Antibody Fv substitutions against a Planctomycetaceae carbon storage regulator

Target, the carbon storage regulator: MGWIRKESALLVLSRKTGESLLINDFQVTVGWIRFNKVQLVVSGVGDMLPVKQMLYMNEKIKVTTEIEIVVVNIRDEKVRVGITAPPGTAIQRL

Starting Fv, heavy and light variable domains: VH: QVQLQESGPGLVEPSGTLSLTCAVSGGSISPLQSWTWVRQTPGTGLEWIGEINGLGITKYNPSLKSRVTISVDKSKNQFSLKLSSVIAADTAAYYCARRGDEGPAIAYWGQGTLVTVSS VL: DIQMTQSPSSLSASVGDRVSITCRASQNIYIDVNWYQQKPGKAPKLLINAASKLQSGVPSRVSGSGSGTDFTLTISSLQSEDFATYYCQQDFSRPYTFGQGTKVEIK

Folding the sequences together gives this model.
Amino acid sequence: MGWIRKESALLVLSRKTGESLLINDFQVTVGWIRFNKVQLVVSGVGDMLPVKQMLYMNEKIKVTTEIEIVVVNIRDEKVRVGITAPPGTAIQRL
Amino acid sequence: QVQLQESGPGLVEPSGTLSLTCAVSGGSISPLQSWTWVRQTPGTGLEWIGEINGLGITKYNPSLKSRVTISVDKSKNQFSLKLSSVIAADTAAYYCARRGDEGPAIAYWGQGTLVTVSS
Amino acid sequence: DIQMTQSPSSLSASVGDRVSITCRASQNIYIDVNWYQQKPGKAPKLLINAASKLQSGVPSRVSGSGSGTDFTLTISSLQSEDFATYYCQQDFSRPYTFGQGTKVEIK
Repeated sequence: MGWIRKESALLVLSRKTGESLLINDFQVTVGWIRFNKVQLVVSGVGDMLPVKQMLYMNEKIKVTTEIEIVVVNIRDEKVRVGITAPPGTAIQRL
Repeated sequence: QVQLQESGPGLVEPSGTLSLTCAVSGGSISPLQSWTWVRQTPGTGLEWIGEINGLGITKYNPSLKSRVTISVDKSKNQFSLKLSSVIAADTAAYYCARRGDEGPAIAYWGQGTLVTVSS
Repeated sequence: DIQMTQSPSSLSASVGDRVSITCRASQNIYIDVNWYQQKPGKAPKLLINAASKLQSGVPSRVSGSGSGTDFTLTISSLQSEDFATYYCQQDFSRPYTFGQGTKVEIK
């Protein structure tokens, strides 16, 4: 299931450990999930090597100047990831 | 293997500004990695000062937030600490550091540098 | 802030002894505790993260256990290189706070 961003509103998707999102040409994979924090692995952003990022709930990270990811909550061994991105951004569960 | 080395003046006058630089080698300051300052006072324990990522996003210990600034200079592969309005209690060994890949635990440490606040 | 209280503050032991150091958090921090070793004049060295996960290169005689508020670092057969000061640290929430340290000295 994929999305093309038509507005700048927050898109919220659930992912389990090992599951990924494709956002345009880069990938975000859930590495591990703890009670209030998660590891996200960001890969495919330009020529950068994959980067493991730890985020607490409600923390956010800019993957690009225009694309931001927030950890909305963590429940039932899933993380709800919020994505803010400009119109035209392609988002797909992998 | 990433290596970290602190540098800066070892003596700072009261009410002055403590200013330290951490040179990073064996790796680059990438936009998403976080870099940390920790201090240790003689005879007491360790205190997390704060962290910065390669995009310049900072988190500070609230106890120091009004006086602390952490900065990054990617062109020099360095990050820095400024602590303003220093007092005797700021005398400490200061470490620059990098967390590991598995969370906030600090896997890579500089050798530390002693900064004394004295007139 | 979450306070981390270590005990004992110091202990004396001989090579071959089993030693245990405890760390108590002021609130539930699940498994979000790390352990460090520090020798005089040196930076701390990370031994254990997530209460029990041993770092690469750390000898298997070192172990960690616990969850919730009570955590233990154990060295099953003390060696000469283990005489050092040990610190726990919580990473459940910022600011990350350390225990006061436990000095392990040669008897």

The site comprised target strand residues W32, R34, K37, Q39, V51 to M54, Y56 and E59 to K62, plus loop residues F35 and N36. Initially the light chain covered F35, N36 and Y56 and formed salt bridges with R34, K37 and E59, while the heavy chain mainly met V51 to M54.

All structures and binding outcomes here came from computation, with nothing measured experimentally. Numbering runs sequentially along each chain. Binder residues are labelled heavy or light, and unlabelled residues are the target's. Each mutant was built on, and compared with, the best design up to that point, called the reference.

Mutant 1. Versus the reference, heavy D101Y with light R94Y was predicted to bind worse. In CDR-H3, heavy Y101 preserved the backbone hydrogen bond to Q39 and the packing against K52. In CDR-L3, light Y94 still lay against Y56 but could not replace the arginine's salt bridge to E59. Light D91 also lost its backbone hydrogen bond to K37. The missing charge pair was a plausible cause, though neither substitution was isolated.

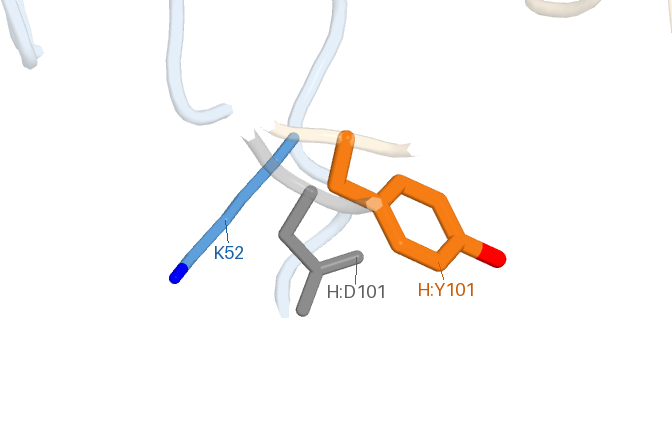
Heavy D101Y beside target K52, with the old side chain gray, the new one orange and the target blue. The close-ups each come from a single predicted structure, whose polar contacts are dashed; the text goes by what most predictions agree on, which may be fewer bonds.

Mutant 2. Light F92L with light Y96L: probably a large impairment. These CDR-L3 substitutions traded aromatic rings for smaller aliphatic groups. Light L92 retained the backbone hydrogen bond to N36 but stopped packing against F35 and N36, and light L96 only grazed Y56. Heavy P104 exchanged M54 for W32, and heavy S30 gained contact with V51, apparently too little to compensate.

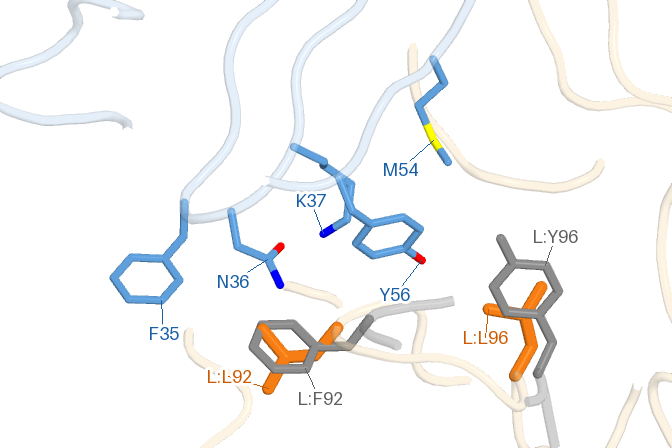
Light F92L and Y96L with target F35, N36 and Y56.

Mutant 3. Predicted affinity following light Y96F was about level with the reference. Phenylalanine rested against Y56 as tyrosine had, suggesting that the hydroxyl was dispensable in this background. Heavy E102 lost its backbone hydrogen bond to R34 without evident net cost. The starting design remained the reference.

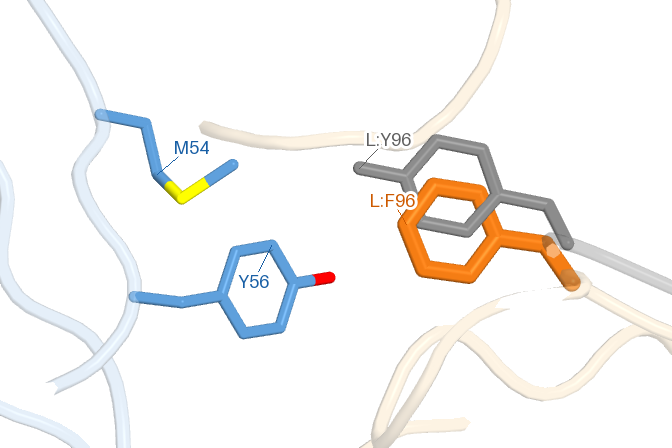
Light Y96F beside target M54 and Y56.

Mutant 4. With light F92Y and light R94N, predicted binding weakened. Light Y92 reproduced the phenylalanine's contacts with F35 and N36. The short, neutral light N94, however, lost both the Y56 packing and the E59 salt bridge and found no lasting replacement. That made it the likelier culprit of the pair.

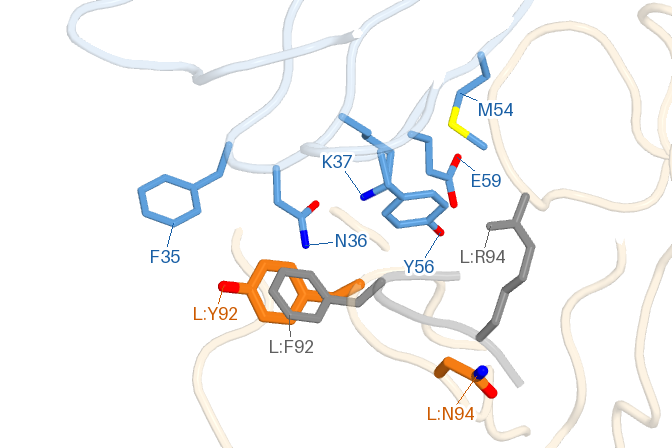
Light F92Y and R94N with target F35, N36, Y56 and E59.

Mutant 5. Versus the reference, heavy S30H with heavy L55F was predicted to bind about equally well. In CDR-H1, histidine settled against M48 and V51, where serine had only brushed V51. In CDR-H2, phenylalanine turned a glancing contact with K62 into proper packing. Extra contact at these margins brought no clear benefit, so neither substitution was kept.

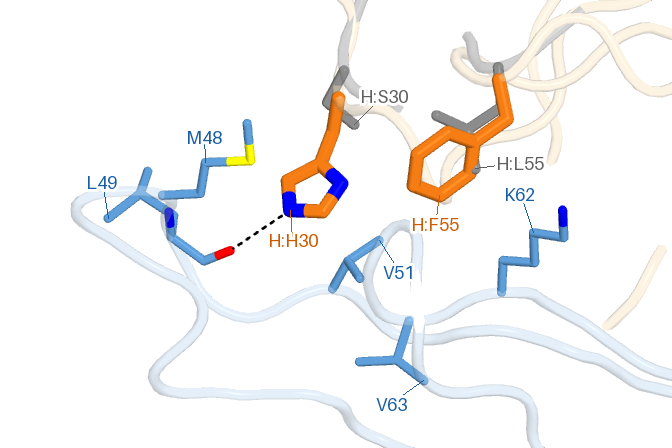
Heavy S30H and L55F with target M48, V51 and K62.

Mutant 6. Heavy E102G: a probable improvement. This CDR-H3 position made a backbone hydrogen bond to R34 both before and after, so the contacts did not explain the gain. The glutamate had formed no salt bridge despite the basic residues nearby. Removing it may have spared the cost of partly burying a charge, or let the loop bend more comfortably. This mutant became the reference.

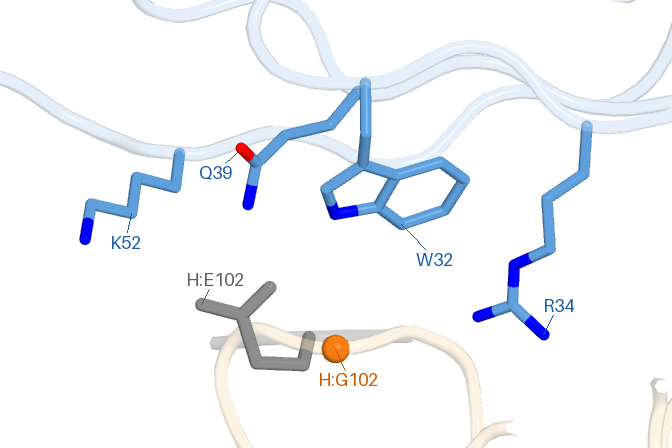
Heavy E102G among target W32, R34, Q39 and K52.

Mutant 7. Predicted affinity following heavy K59D and heavy G102S fell below the reference. Heavy K59, in CDR-H2, had bridged to E59 in the starting design but by now made only marginal contact. Aspartate put a negative charge beside that glutamate, which was presumably repulsive. Heavy S102 kept the backbone hydrogen bond to R34, though losing glycine's flexibility could also have contributed.

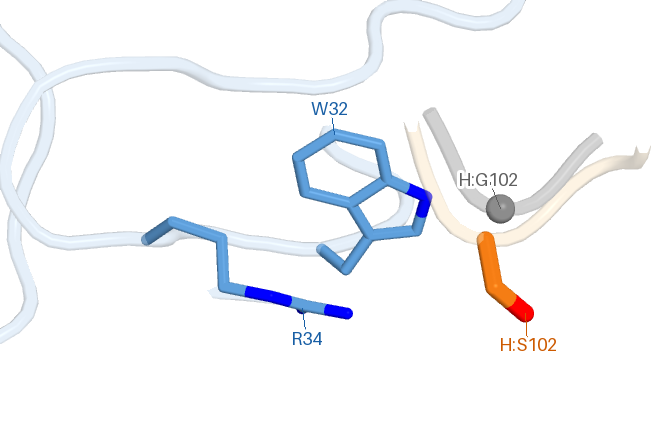
Heavy G102S beside target W32 and R34.

Mutant 8. With light Y96K, modelled binding weakened. In this reference the tyrosine both packed against Y56 and hydrogen-bonded to it, whereas lysine scarcely reached it. CDR-H3 contacts also rearranged: heavy D101 let go of W32, Q39 and K52, while heavy G102 picked up Q39. A flexible, charged chain seemed a poor substitute for a flat ring against the target's tyrosine.

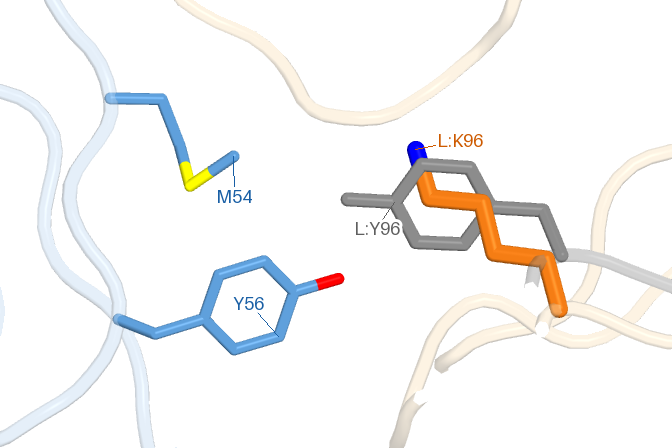
Light Y96K beside target M54 and Y56.

Mutant 9. Light D32S with light Y96M: probably a severe impairment. The CDR-L1 aspartate had formed salt bridges with R34 and K37, and serine managed only a hydrogen bond to K37. Light M96 still packed against Y56 but lost the hydrogen bond. The pose shifted too, bringing heavy N53 onto V51 and Q53 as heavy L32 left V51. Removing the acid from this basic patch looked costly, though its share was not isolated.

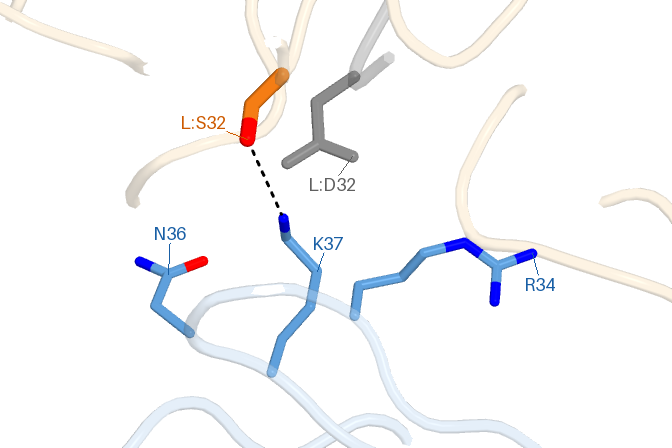
Light D32S with target R34, N36 and K37.

Mutant 10. Predicted affinity following light R94K decreased relative to the reference. Lysine retained the Y56 packing and the E59 salt bridge, and the heavy chain even gained contacts with Q53 and M54, so the contacts offered no explanation. Arginine's flat guanidinium group may have fitted the ring and carboxylate better. Positive charge alone appeared insufficient.

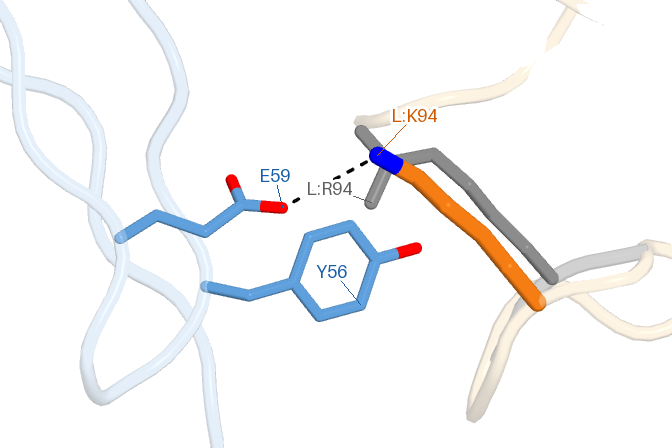
Light R94K with target Y56 and E59.

Mutant 11. With heavy D101N and light A50L, predicted binding weakened sharply. Heavy N101 kept the backbone hydrogen bonds to W32 and Q39 but lost the packing and salt bridge that aspartate made with K52 in this reference. In CDR-L2, leucine pressed against R34, which alanine had only skimmed, and light D32 and light D91 both lost salt bridges to that arginine. The leucine may have displaced R34, but either substitution could have done the damage.

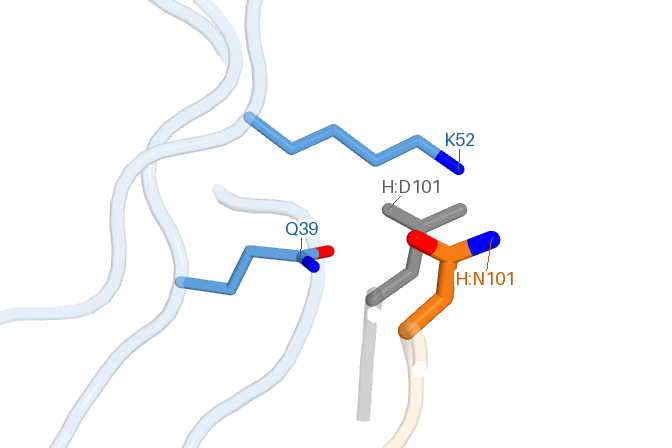
Heavy D101N with target Q39 and K52.

Mutant 12. Versus the reference, heavy G102K with light F92T was predicted to bind far worse. The complex could not be modelled reliably, leaving no new contacts to interpret. Previously, heavy G102 had bonded to R34 through the backbone and light F92 had covered F35 and N36. Adding lysine near a basic patch while removing an aromatic surface could plausibly have hurt at both places.

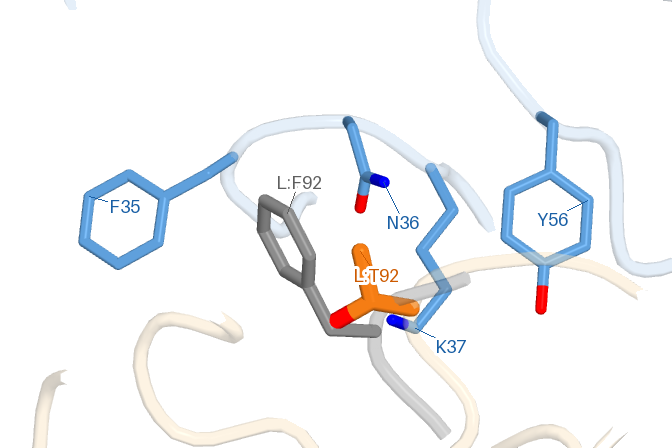
Light F92T with target F35, N36, K37 and Y56.

Mutant 13. Heavy L55G with light F92L: probably a wash. Heavy G55 gave up what had been only a faint contact with K62. Light L92 again lost the packing against F35 and N36 but held the backbone hydrogen bond, and heavy L32 gained one to Q53. The light F92 ring thus seemed expendable here, which cast suspicion on light Y96L in mutant 2. The reference was unchanged.

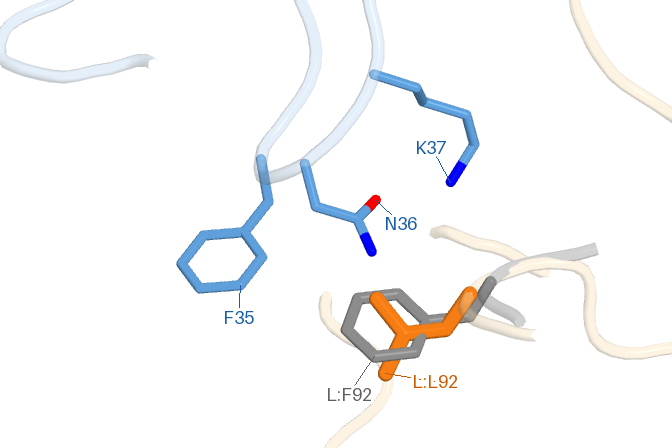
Light F92L with target F35, N36 and K37.

Mutant 14. Predicted affinity following heavy G103L and light Y30W rose above the reference. In CDR-L1, tryptophan lay against F35 as tyrosine had, perhaps offering a broader surface. Heavy L103 only grazed M54, where glycine had skirted W32, R34 and M54. Around it, heavy R99 gained packing against M54, heavy L32 bonded to Q53, and heavy G102 took over the Q39 backbone bond as heavy D101 released W32, Q39 and K52. Either the larger ring or a reseated CDR-H3 could have been responsible. Both substitutions were carried into the new reference.

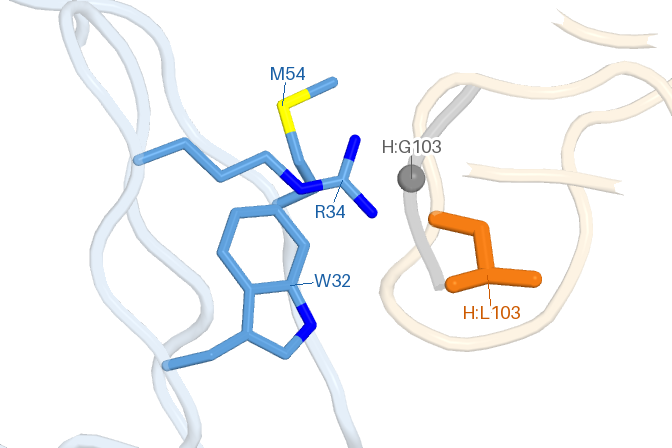
Heavy G103L with target W32, R34 and M54.

Mutant 15. With heavy G102Q, predicted binding weakened greatly. The position's backbone hydrogen bond moved from Q39 to W32, and heavy D101 reclaimed Q39. Heavy L32 gained V42 and heavy K59 bridged to E59, yet these additions did not rescue the mutant. Together with mutant 6, this suggested that the loop fitted best with no side chain at heavy 102.

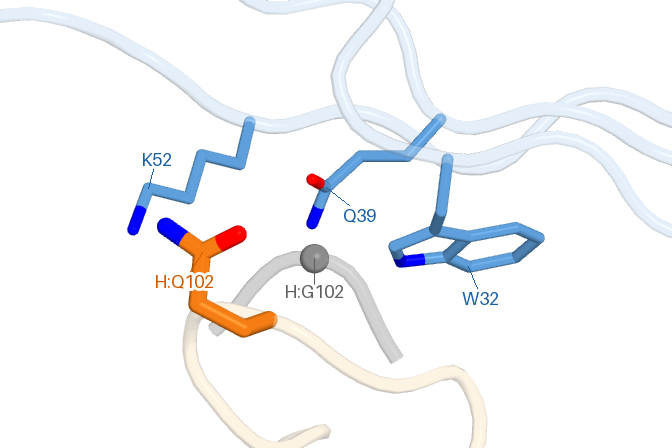
Heavy G102Q with target W32, Q39 and K52, the old binder overlaid on the new pose.

Mutant 16. Versus the reference, light D91P with light F92L was predicted to bind much worse. In CDR-L3, proline kept the backbone hydrogen bond to Y56 but lost the K37 salt bridge, and light L92 retained only its backbone bond to N36. Light D32 lost R34, and light R94 lost both Y56 and E59, although heavy K59 picked up the latter. Since light F92L had been tolerated in mutant 13, the likelier cause was proline removing a charge and distorting the loop.

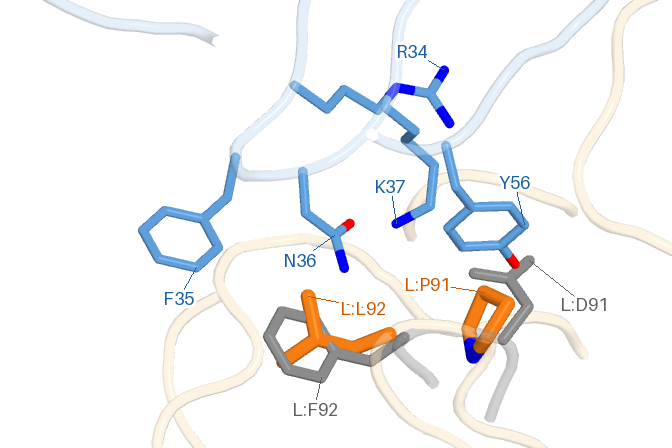
Light D91P and F92L with target R34, F35, N36, K37 and Y56.

Mutant 17. Heavy R99V with heavy P104Y: probably a major impairment. Both lay in CDR-H3. Valine lost the arginine's contact with M54. Proline had nestled against W32, K37 and M54, while tyrosine traded W32 for Y56 and hydrogen-bonded to E59 and the target backbone from M54 to Y56. Heavy L32 lost its Q53 bond. The new hydrogen bonds apparently could not offset the disturbed fit.

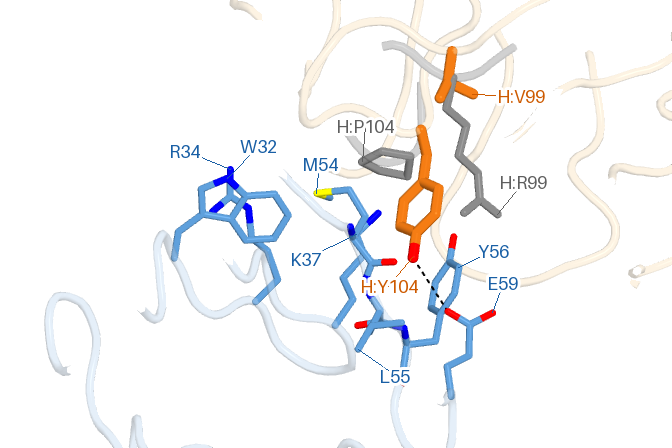
Heavy R99V and P104Y with target W32, K37, M54, Y56 and E59.

Mutant 18. Predicted affinity following heavy P104W dropped far below the reference. Tryptophan kept the proline's partners and extended to target L55 and Y56. However, heavy L32 lost its Q53 bond, heavy R99 left M54, light Y96 lost its hydrogen bond to Y56, and light K53 came close to the similarly charged R34. The bulky ring probably pushed its neighbours out of place, and proline's rigidity may also have been missed.

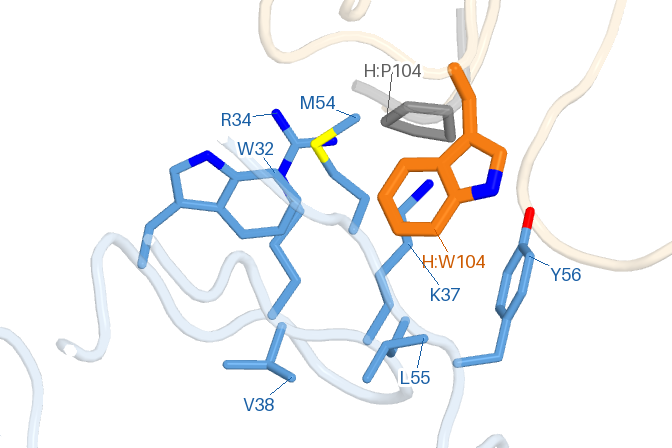
Heavy P104W with target W32, K37, M54, L55 and Y56.

The best design overall was mutant 14, carrying heavy E102G, heavy G103L and light Y30W. It had a confidently modelled interface and was predicted to bind better than the start.

Final Fv: VH: QVQLQESGPGLVEPSGTLSLTCAVSGGSISPLQSWTWVRQTPGTGLEWIGEINGLGITKYNPSLKSRVTISVDKSKNQFSLKLSSVIAADTAAYYCARRGDGLPAIAYWGQGTLVTVSS VL: DIQMTQSPSSLSASVGDRVSITCRASQNIWIDVNWYQQKPGKAPKLLINAASKLQSGVPSRVSGSGSGTDFTLTISSLQSEDFATYYCQQDFSRPYTFGQGTKVEIK

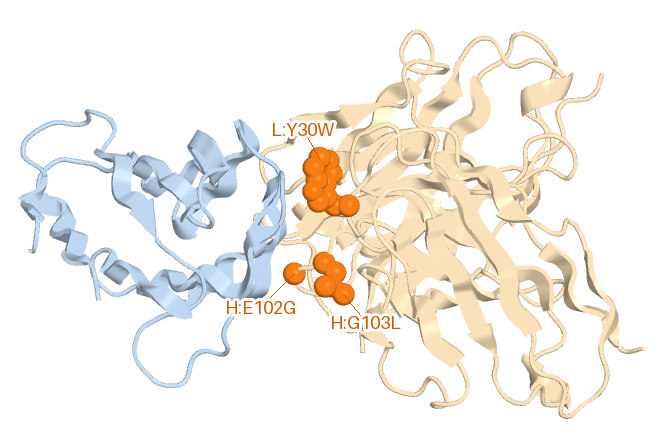
The final complex, with the target pale blue, the binder pale orange and side chains that differ from the start as orange spheres.

For this target, the predictions favored acids at light 32 and 91 facing R34 and K37, though both were changed only in double mutants. They favored arginine at light 94, spanning Y56 and E59, and an aromatic ring at light 96 against Y56. At F35, tryptophan at light 30 was part of an improved pair, while light 92 appeared more forgiving. On the heavy chain, they favored glycine at 102 and the compact proline at 104 against W32, K37 and M54. Heavy L103 accompanied the light-chain tryptophan, heavy R99 covered M54, and heavy L32 lay against V51 and I61.

The predictions argued against side chains at heavy 102, large aromatics at heavy 104 and lysine at light 94 or 96. Less certainly, they disfavored an acid beside E59, proline at light 91 and crowding R34 from light 50. Added bulk at heavy 30 and 55 brought no clear predicted benefit, and extra contacts elsewhere did not pay when the existing salt bridges or the fit of CDR-H3 suffered.